A nanobody against a Desulfovibrionales HPt domain

A single cysteine sits at one edge of a mostly helical site, where nonpolar side chains lie among acidic ones. The site belongs to an HPt domain-containing protein from Desulfovibrionales, and the binder is a nanobody of 124 residues. Every structure and binding effect described here is inferred by computation, and none has been observed.

The target sequence, possibly one domain of the full protein, is: MTDPADTRPPINEAWLTRMRSTKPEFLAKLFEVFLEDEPRRITALGDAVCRADLEMVRYLAHSIKGAAATLGMERLCDASRELEHAAKDGQAEALAVQYTQVLGEMEAVFEVMRG

The starting nanobody is: QVQLVESVGGLVQPGDSLRLSCAASGPVFIPPGAAWFRQVPGKEREFVSHISVKGRTNYADSVEGRFTISRDSAKRTVYLQMNTLAPEDTAAYYCAAVFFPVGPYVREEEVNSWGQGTLVTVSS

Structure prediction before any mutation:
Amino acid sequence: MTDPADTRPPINEAWLTRMRSTKPEFLAKLFEVFLEDEPRRITALGDAVCRADLEMVRYLAHSIKGAAATLGMERLCDASRELEHAAKDGQAEALAVQYTQVLGEMEAVFEVMRG
Amino acid sequence: QVQLVESVGGLVQPGDSLRLSCAASGPVFIPPGAAWFRQVPGKEREFVSHISVKGRTNYADSVEGRFTISRDSAKRTVYLQMNTLAPEDTAAYYCAAVFFPVGPYVREEEVNSWGQGTLVTVSS
Repeated sequence: MTDPADTRPPINEAWLTRMRSTKPEFLAKLFEVFLEDEPRRITALGDAVCRADLEMVRYLAHSIKGAAATLGMERLCDASRELEHAAKDGQAEALAVQYTQVLGEMEAVFEVMRG
Repeated sequence: QVQLVESVGGLVQPGDSLRLSCAASGPVFIPPGAAWFRQVPGKEREFVSHISVKGRTNYADSVEGRFTISRDSAKRTVYLQMNTLAPEDTAAYYCAAVFFPVGPYVREEEVNSWGQGTLVTVSS
């Protein structure tokens, strides 16, 4: 699951520190929306993986990648990109493994946002 | 779709231990997270335990300290070790696949797939 060489935090620390000091209310709203929206999206992604629905997997992974990129979530962004690529390349056997990585990175992000 | 199969339960005495297992099968899928629920006849199904994709565990207050959830990913199997069983633990136990619950206790509407259930009876 976790890449031993990947020492990046779940959310970019410099970005997070800056947002907390300069735009704390805006940051809180961003986190609230993310915490509210992403569980539904990642669950729908899991259903699509179970069906090997490559188009839906690609679409949902792309969406998570975009949200992660906007919020400095480099590890989640990379995991989502890999899942998107696996779906685009028709690699149905890789979908479950890549989805599990996305789930783990999402859990890590949620722990930071709630803690 | 995930197919979940619980081990055979059993009839035990108060104070006994019992280990339930739940094996996941199906085409191309790895269970992301798993939960156990139980249902006493005539009552609502209630949350027992959850293990997340990263291995974080949560327990209902009524079982914490007595029950342990664990996972063997290589065998695609989740376990519920039940110690110090009492008559109030008598129930049908269900394993459940859960992608991403919002809180520490899993809600039934968050369950993706259910096992058939297995009966555990603790004699009085």

Residues are numbered sequentially along each chain, without an antibody numbering scheme. Each step makes one or more substitutions in the template, meaning the best design so far, and is judged against it.

Step 1. Ser52, in the binder's CDR2, hydrogen-bonds to the target's Glu107. What does S52N do?

Prediction: The calculation disfavors it, and the template stays. No reliable pose emerges. Asparagine can also donate a hydrogen bond, but its longer side chain may not fit the spacing that serine does.

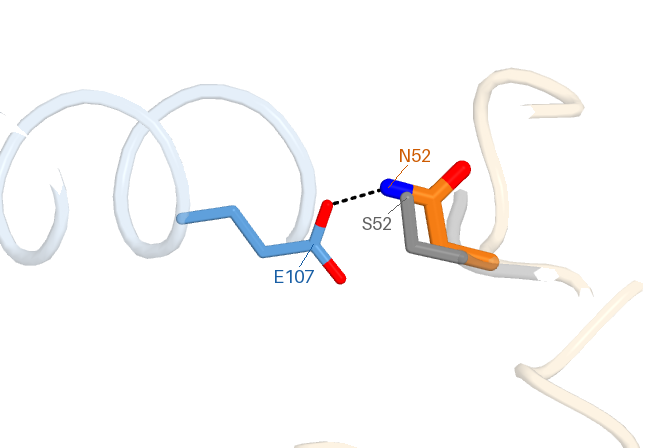
S52N beside the target's Glu107, with the old side chain in gray, the new one in orange and target residues in blue. The close-ups each come from a single predicted structure, whose polar contacts are dashed; the discussion ignores those that don't recur across predictions.

Step 2. Phe100, in the binder's CDR3, rests against the target's Pro39, Ile42, Leu103, Met106, Glu107 and Phe110. How does F100S fare?

Prediction: It is strongly disfavored and is dropped. The binder can no longer be placed with confidence, probably because a small polar side chain leaves this largely hydrophobic pocket empty.

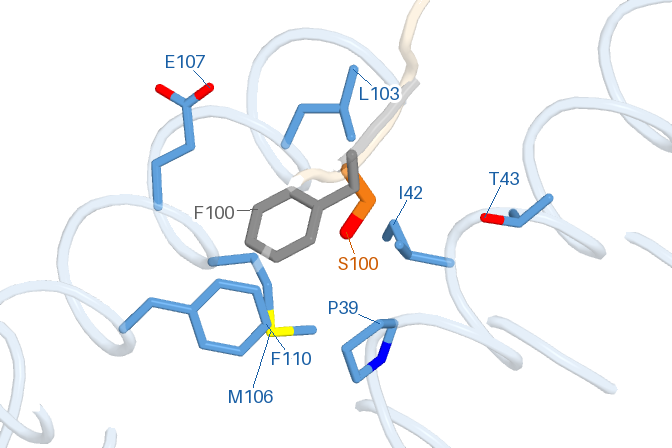
F100S among the target's Pro39, Ile42, Leu103, Met106 and Phe110.

Step 3. The binder's Asn112, also in CDR3, hydrogen-bonds to the target's Asp47. What follows from N112R?

Prediction: The calculation favors this design, which becomes the template. Arg112 forms a salt bridge with Asp47 and lies against the target's Thr43, while the binder's Phe29 gains contact with the target's Val49 and Tyr99. A long, positively charged side chain plausibly suits the aspartate better than a short, neutral amide.

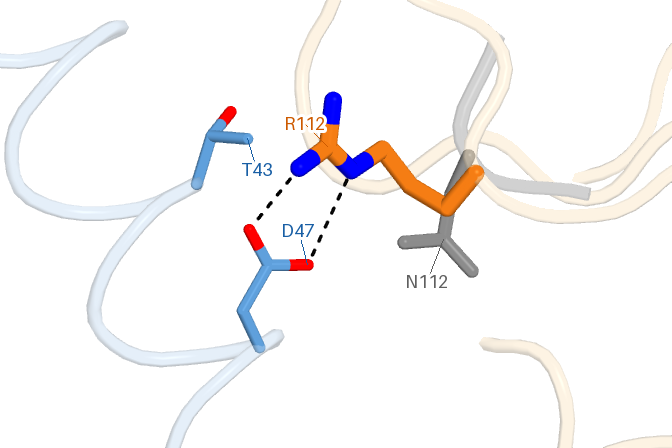
N112R with the target's Thr43 and Asp47.

Step 4. The binder's Phe100 occupies the pocket running from Pro39 to Phe110 on the target. What is the effect of F100L?

Prediction: Leucine is disfavored, so phenylalanine remains. Leu100 still meets Ile42, Met106, Glu107 and Phe110 but misses Pro39 and Leu103. The neighboring binder residue, Phe99, also loses the target's Asp47 and Cys50. Hydrophobicity alone seems insufficient without the breadth of the ring.

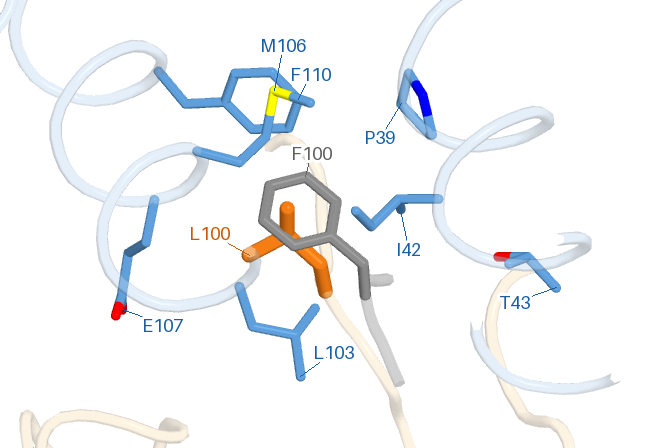
F100L with the target's Pro39, Ile42, Leu103, Met106 and Phe110.

Step 5. With the binder's Phe100 in its pocket and Arg112 engaging the target's Thr43 and Asp47, how do F100W and R112Y perform together?

Prediction: The pair is heavily disfavored, and neither is kept. Trp100 touches the same target residues as phenylalanine, whereas Tyr112 gives up Thr43 and the salt bridge and lies against the target's Cys50. Losing the charge pair is a plausible cause, but tryptophan might also crowd the pocket, and this step cannot separate the two.

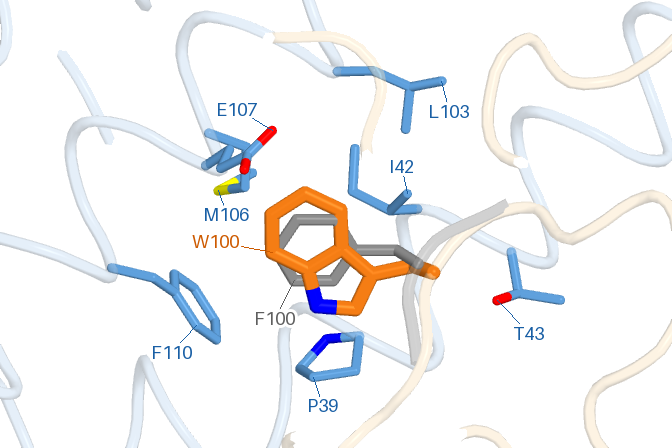
F100W with the target's Pro39, Ile42, Leu103, Met106 and Phe110.

Step 6. The binder's Phe100 reaches Pro39 and Ile42 on one target helix and Leu103, Met106, Glu107 and Phe110 on another. What happens with F100I?

Prediction: The calculation goes strongly against it, leaving the template as it is. Ile100 retains only Met106, Glu107 and Phe110. Elsewhere, the binder's Lys54 loses its backbone hydrogen bond to Glu107, and its Phe99 parts from the target's Asp47 and Cys50. A side chain that branches close to the backbone appears unable to span the pocket, which may unsettle nearby contacts.

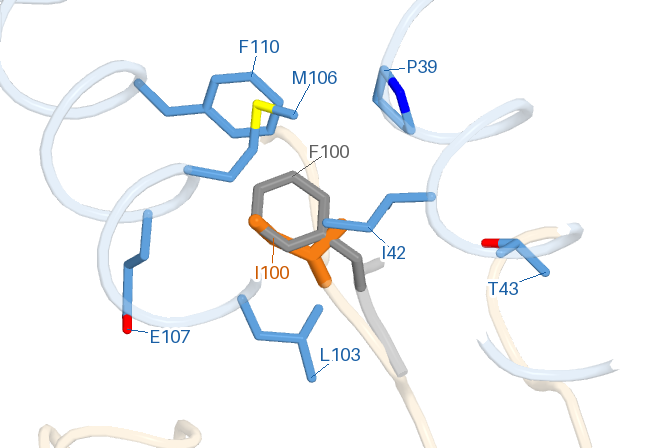
F100I with the target's Pro39, Ile42, Leu103, Met106 and Phe110.

Step 7. The binder's Val53, in CDR2, touches the target's Leu103, and its Phe99 covers the target's Thr43, Gly46, Asp47, Cys50 and Tyr99. What comes of V53T with F99Y?

Prediction: This combination is disfavored and set aside. Thr53 keeps Leu103, but the new tyrosine loses the target's Cys50 and Tyr99. Each substitution puts a hydroxyl near nonpolar surface, so either could be responsible.

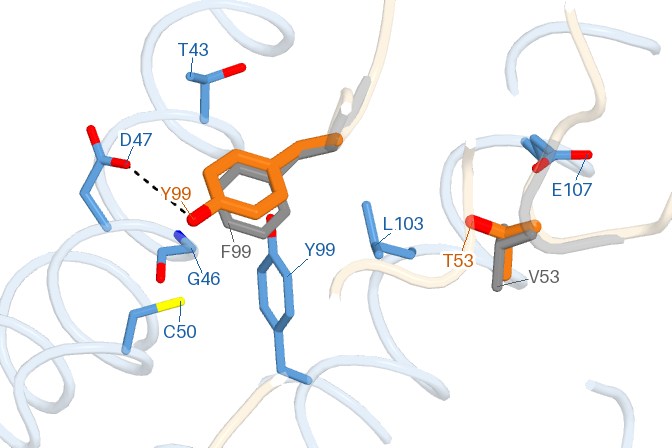
F99Y and V53T with the target's Gly46, Asp47, Cys50, Tyr99 and Leu103.

Step 8. Val28, in the binder's CDR1, only grazes the target's Ala92 and Ala96. How is V28F judged?

Prediction: It is favored by the calculation and enters the template. Phe28 settles against the target's Val49, Cys50, Ala96 and Tyr99. The loop's contacts shift, with the binder's Pro27 gaining Cys50 and its Phe29 releasing Val49, Cys50 and Ala96. The new ring apparently takes over this hydrophobic patch from a better position than its neighbor has.

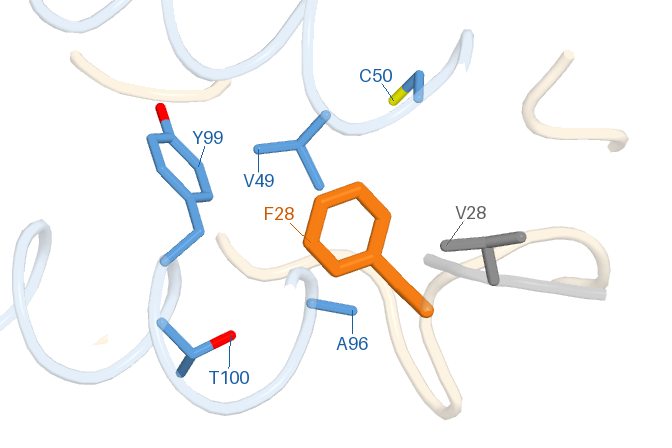
V28F with the target's Val49, Cys50, Ala96 and Tyr99, the old binder laid onto the new pose.

Step 9. The binder's Arg112 lies along the target's Thr43 and pairs with Asp47. What does R112L bring?

Prediction: It is strongly disfavored, and arginine stays. The model finds no convincing pose. Leucine offers the aspartate neither a charge nor a hydrogen bond, which likely explains the result.

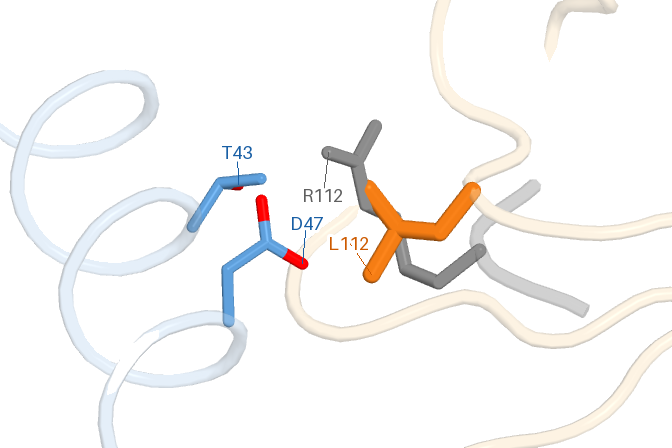
R112L with the target's Thr43 and Asp47.

Step 10. Glu109, in the binder's CDR3, has no consistent contact with the target. What about E109S?

Prediction: The calculation is essentially indifferent, and the template keeps glutamate. Ser109 makes no lasting contact either, so the interface seems to depend little on this side chain.

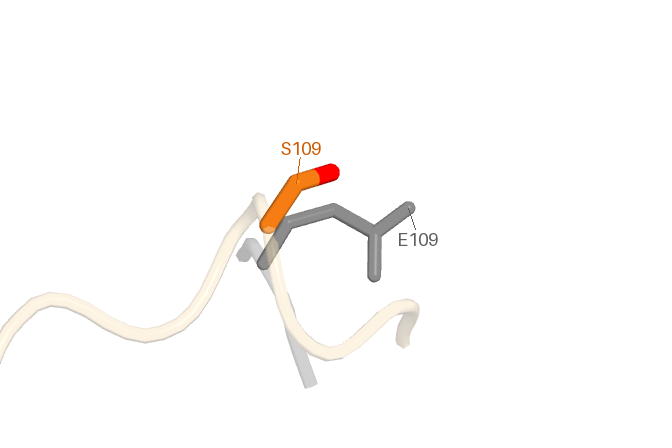
E109S, with no target residue near enough to be drawn.

Step 11. The binder's Phe100 still fills the pocket lined by the target's Pro39, Ile42, Leu103, Met106 and Phe110. How does F100S fare in a template that now carries Arg112 and Phe28?

Prediction: Again it is heavily disfavored and discarded, and again the pose is uncertain. The gains elsewhere apparently cannot make up for a vacant pocket.

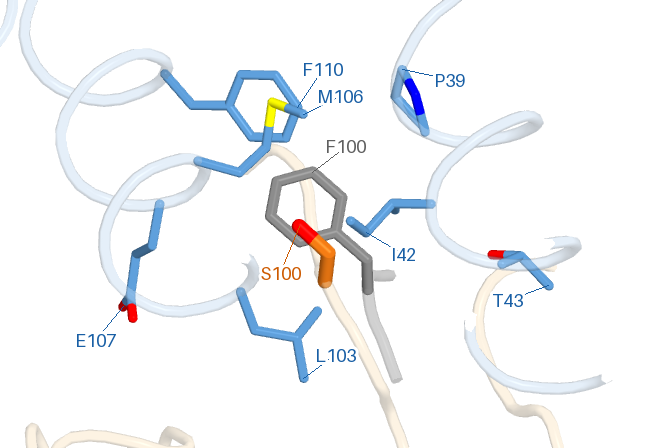
F100S with the target's Pro39, Ile42, Leu103, Met106 and Phe110.

Step 12. The binder's Phe29 now has no stable target contact. Its Lys54, in CDR2, lies against the target's Gly104 and Glu107, with a backbone hydrogen bond to the latter. What do F29S and K54L do together?

Prediction: The calculation favors the pair, and both are carried forward. Ser29 stays clear of the target. Leu54 preserves the lysine's contacts, including the hydrogen bond, and adds the target's Met1. That extra nonpolar packing may help, as may the removal of an idle aromatic ring, so neither substitution can take the credit alone.

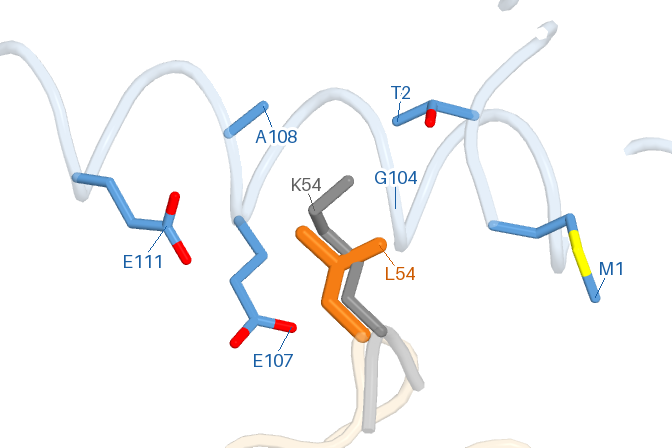
K54L with the target's Met1, Gly104 and Glu107.

Step 13. In this template the binder's Phe99 contacts the target's Gly46, Tyr99 and Leu103. What is expected of F99M?

Prediction: Methionine is strongly disfavored and is not adopted. No trustworthy pose is found. A flat, rigid, nonpolar ring probably covers the surface exposed at the glycine better than a flexible chain can.

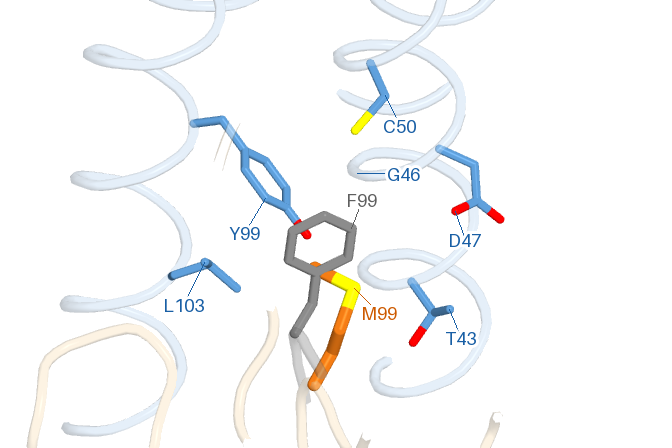
F99M with the target's Gly46, Tyr99 and Leu103.

Step 14. Pro27, in the binder's CDR1, touches the target's Cys50. How does P27I compare?

Prediction: The two come out about level, and proline is retained. Ile27 keeps Cys50 and adds the target's Val49, but the extra contact brings no evident benefit. The contacts alone do not explain why.

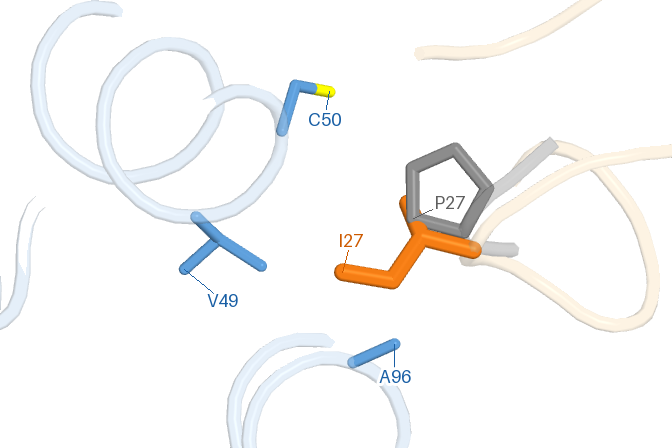
P27I with the target's Val49, Cys50 and Ala96.

Step 15. Arg56, in the binder's CDR2, lies against the target's Glu111 and forms a salt bridge with it. What results from R56Y?

Prediction: The calculation strongly disfavors tyrosine, so the template is unchanged. Tyr56 still touches Glu111, but the salt bridge is gone. This suggests that the charge matters more here than simply covering the glutamate.

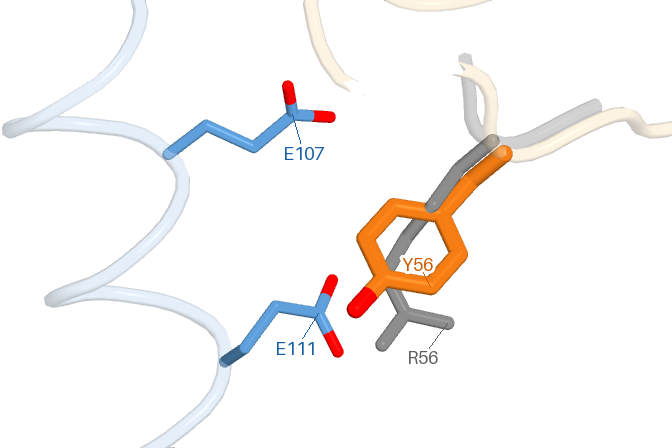
R56Y with the target's Glu107 and Glu111.

Step 16. The binder's Val53 now touches the target's Leu103 and Glu107. Its Leu54 meets the target's Met1, Gly104 and Glu107 and makes the backbone hydrogen bond. How do V53T and L54I fare as a pair?

Prediction: They are heavily disfavored, and both are dropped. Thr53 loses Glu107, and Ile54 loses Met1 and the hydrogen bond, although the binder's Phe99 regains the target's Asp47. Isoleucine's branching near the backbone may disturb the loop, or threonine's polarity may be at fault. V53T appears in two disfavored pairs, but its own effect is not isolated.

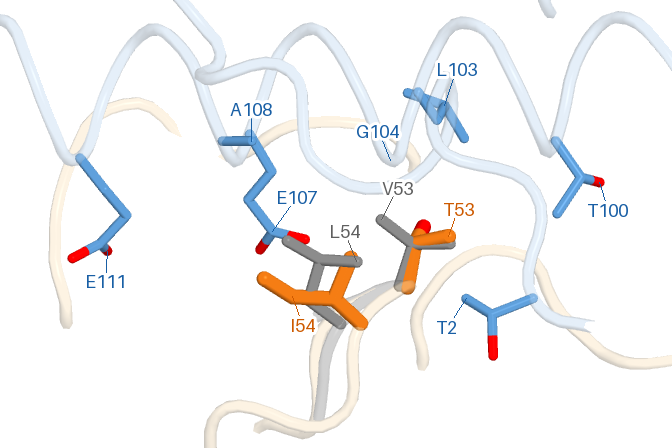
L54I and V53T with the target's Leu103, Gly104 and Glu107.

Step 17. The binder's Phe28 sits on the target's Val49, Cys50, Ala96 and Tyr99. What does F28A do?

Prediction: It is strongly disfavored by the calculation, and phenylalanine stays. Ala28 merely brushes Ala96. Like valine, it seems too small to reach across the patch.

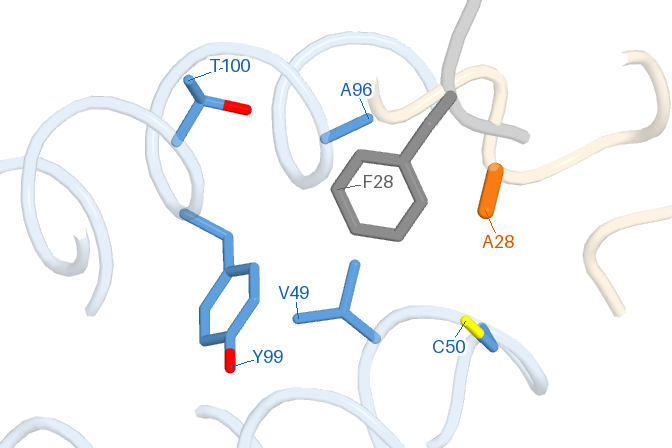
F28A with the target's Val49, Cys50, Ala96 and Tyr99.

The best design overall is the template from step 12, which carries V28F, F29S, K54L and N112R. The calculation favors it strongly over the starting nanobody and models its interface with confidence.

Its sequence is: QVQLVESVGGLVQPGDSLRLSCAASGPFSIPPGAAWFRQVPGKEREFVSHISVLGRTNYADSVEGRFTISRDSAKRTVYLQMNTLAPEDTAAYYCAAVFFPVGPYVREEEVRSWGQGTLVTVSS

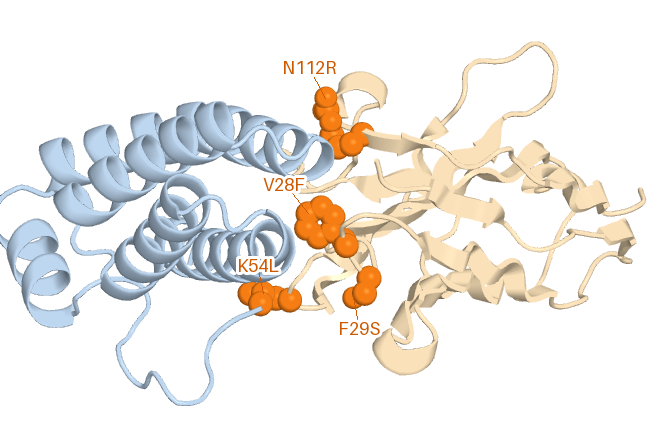
The whole final complex, with the target in pale blue, the binder in pale orange and the side chains that differ from the start as orange spheres.

Against this target, the predictions favor phenylalanine at three binder positions. Phe100 fills the pocket around the target's Pro39, Ile42, Leu103, Met106 and Phe110. Phe99 covers the target's Gly46, Tyr99 and Leu103, and Phe28 occupies the patch at the target's Val49, Cys50, Ala96 and Tyr99. Smaller or nonaromatic side chains are best avoided at these positions, while tryptophan at 100 and tyrosine at 99 appear only in disfavored pairs.

Around these rings, the predictions favor arginines at binder positions 112 and 56, facing the target's Asp47 and Glu111, and they disfavor uncharged side chains there. Near the target's Glu107, they favor the small hydrogen-bonding Ser52 and a CDR2 with Val53 and Leu54 that keeps its backbone hydrogen bond. Binder positions 27 and 109 tolerate the substitutions tried, and position 29 needs no ring once Phe28 is present.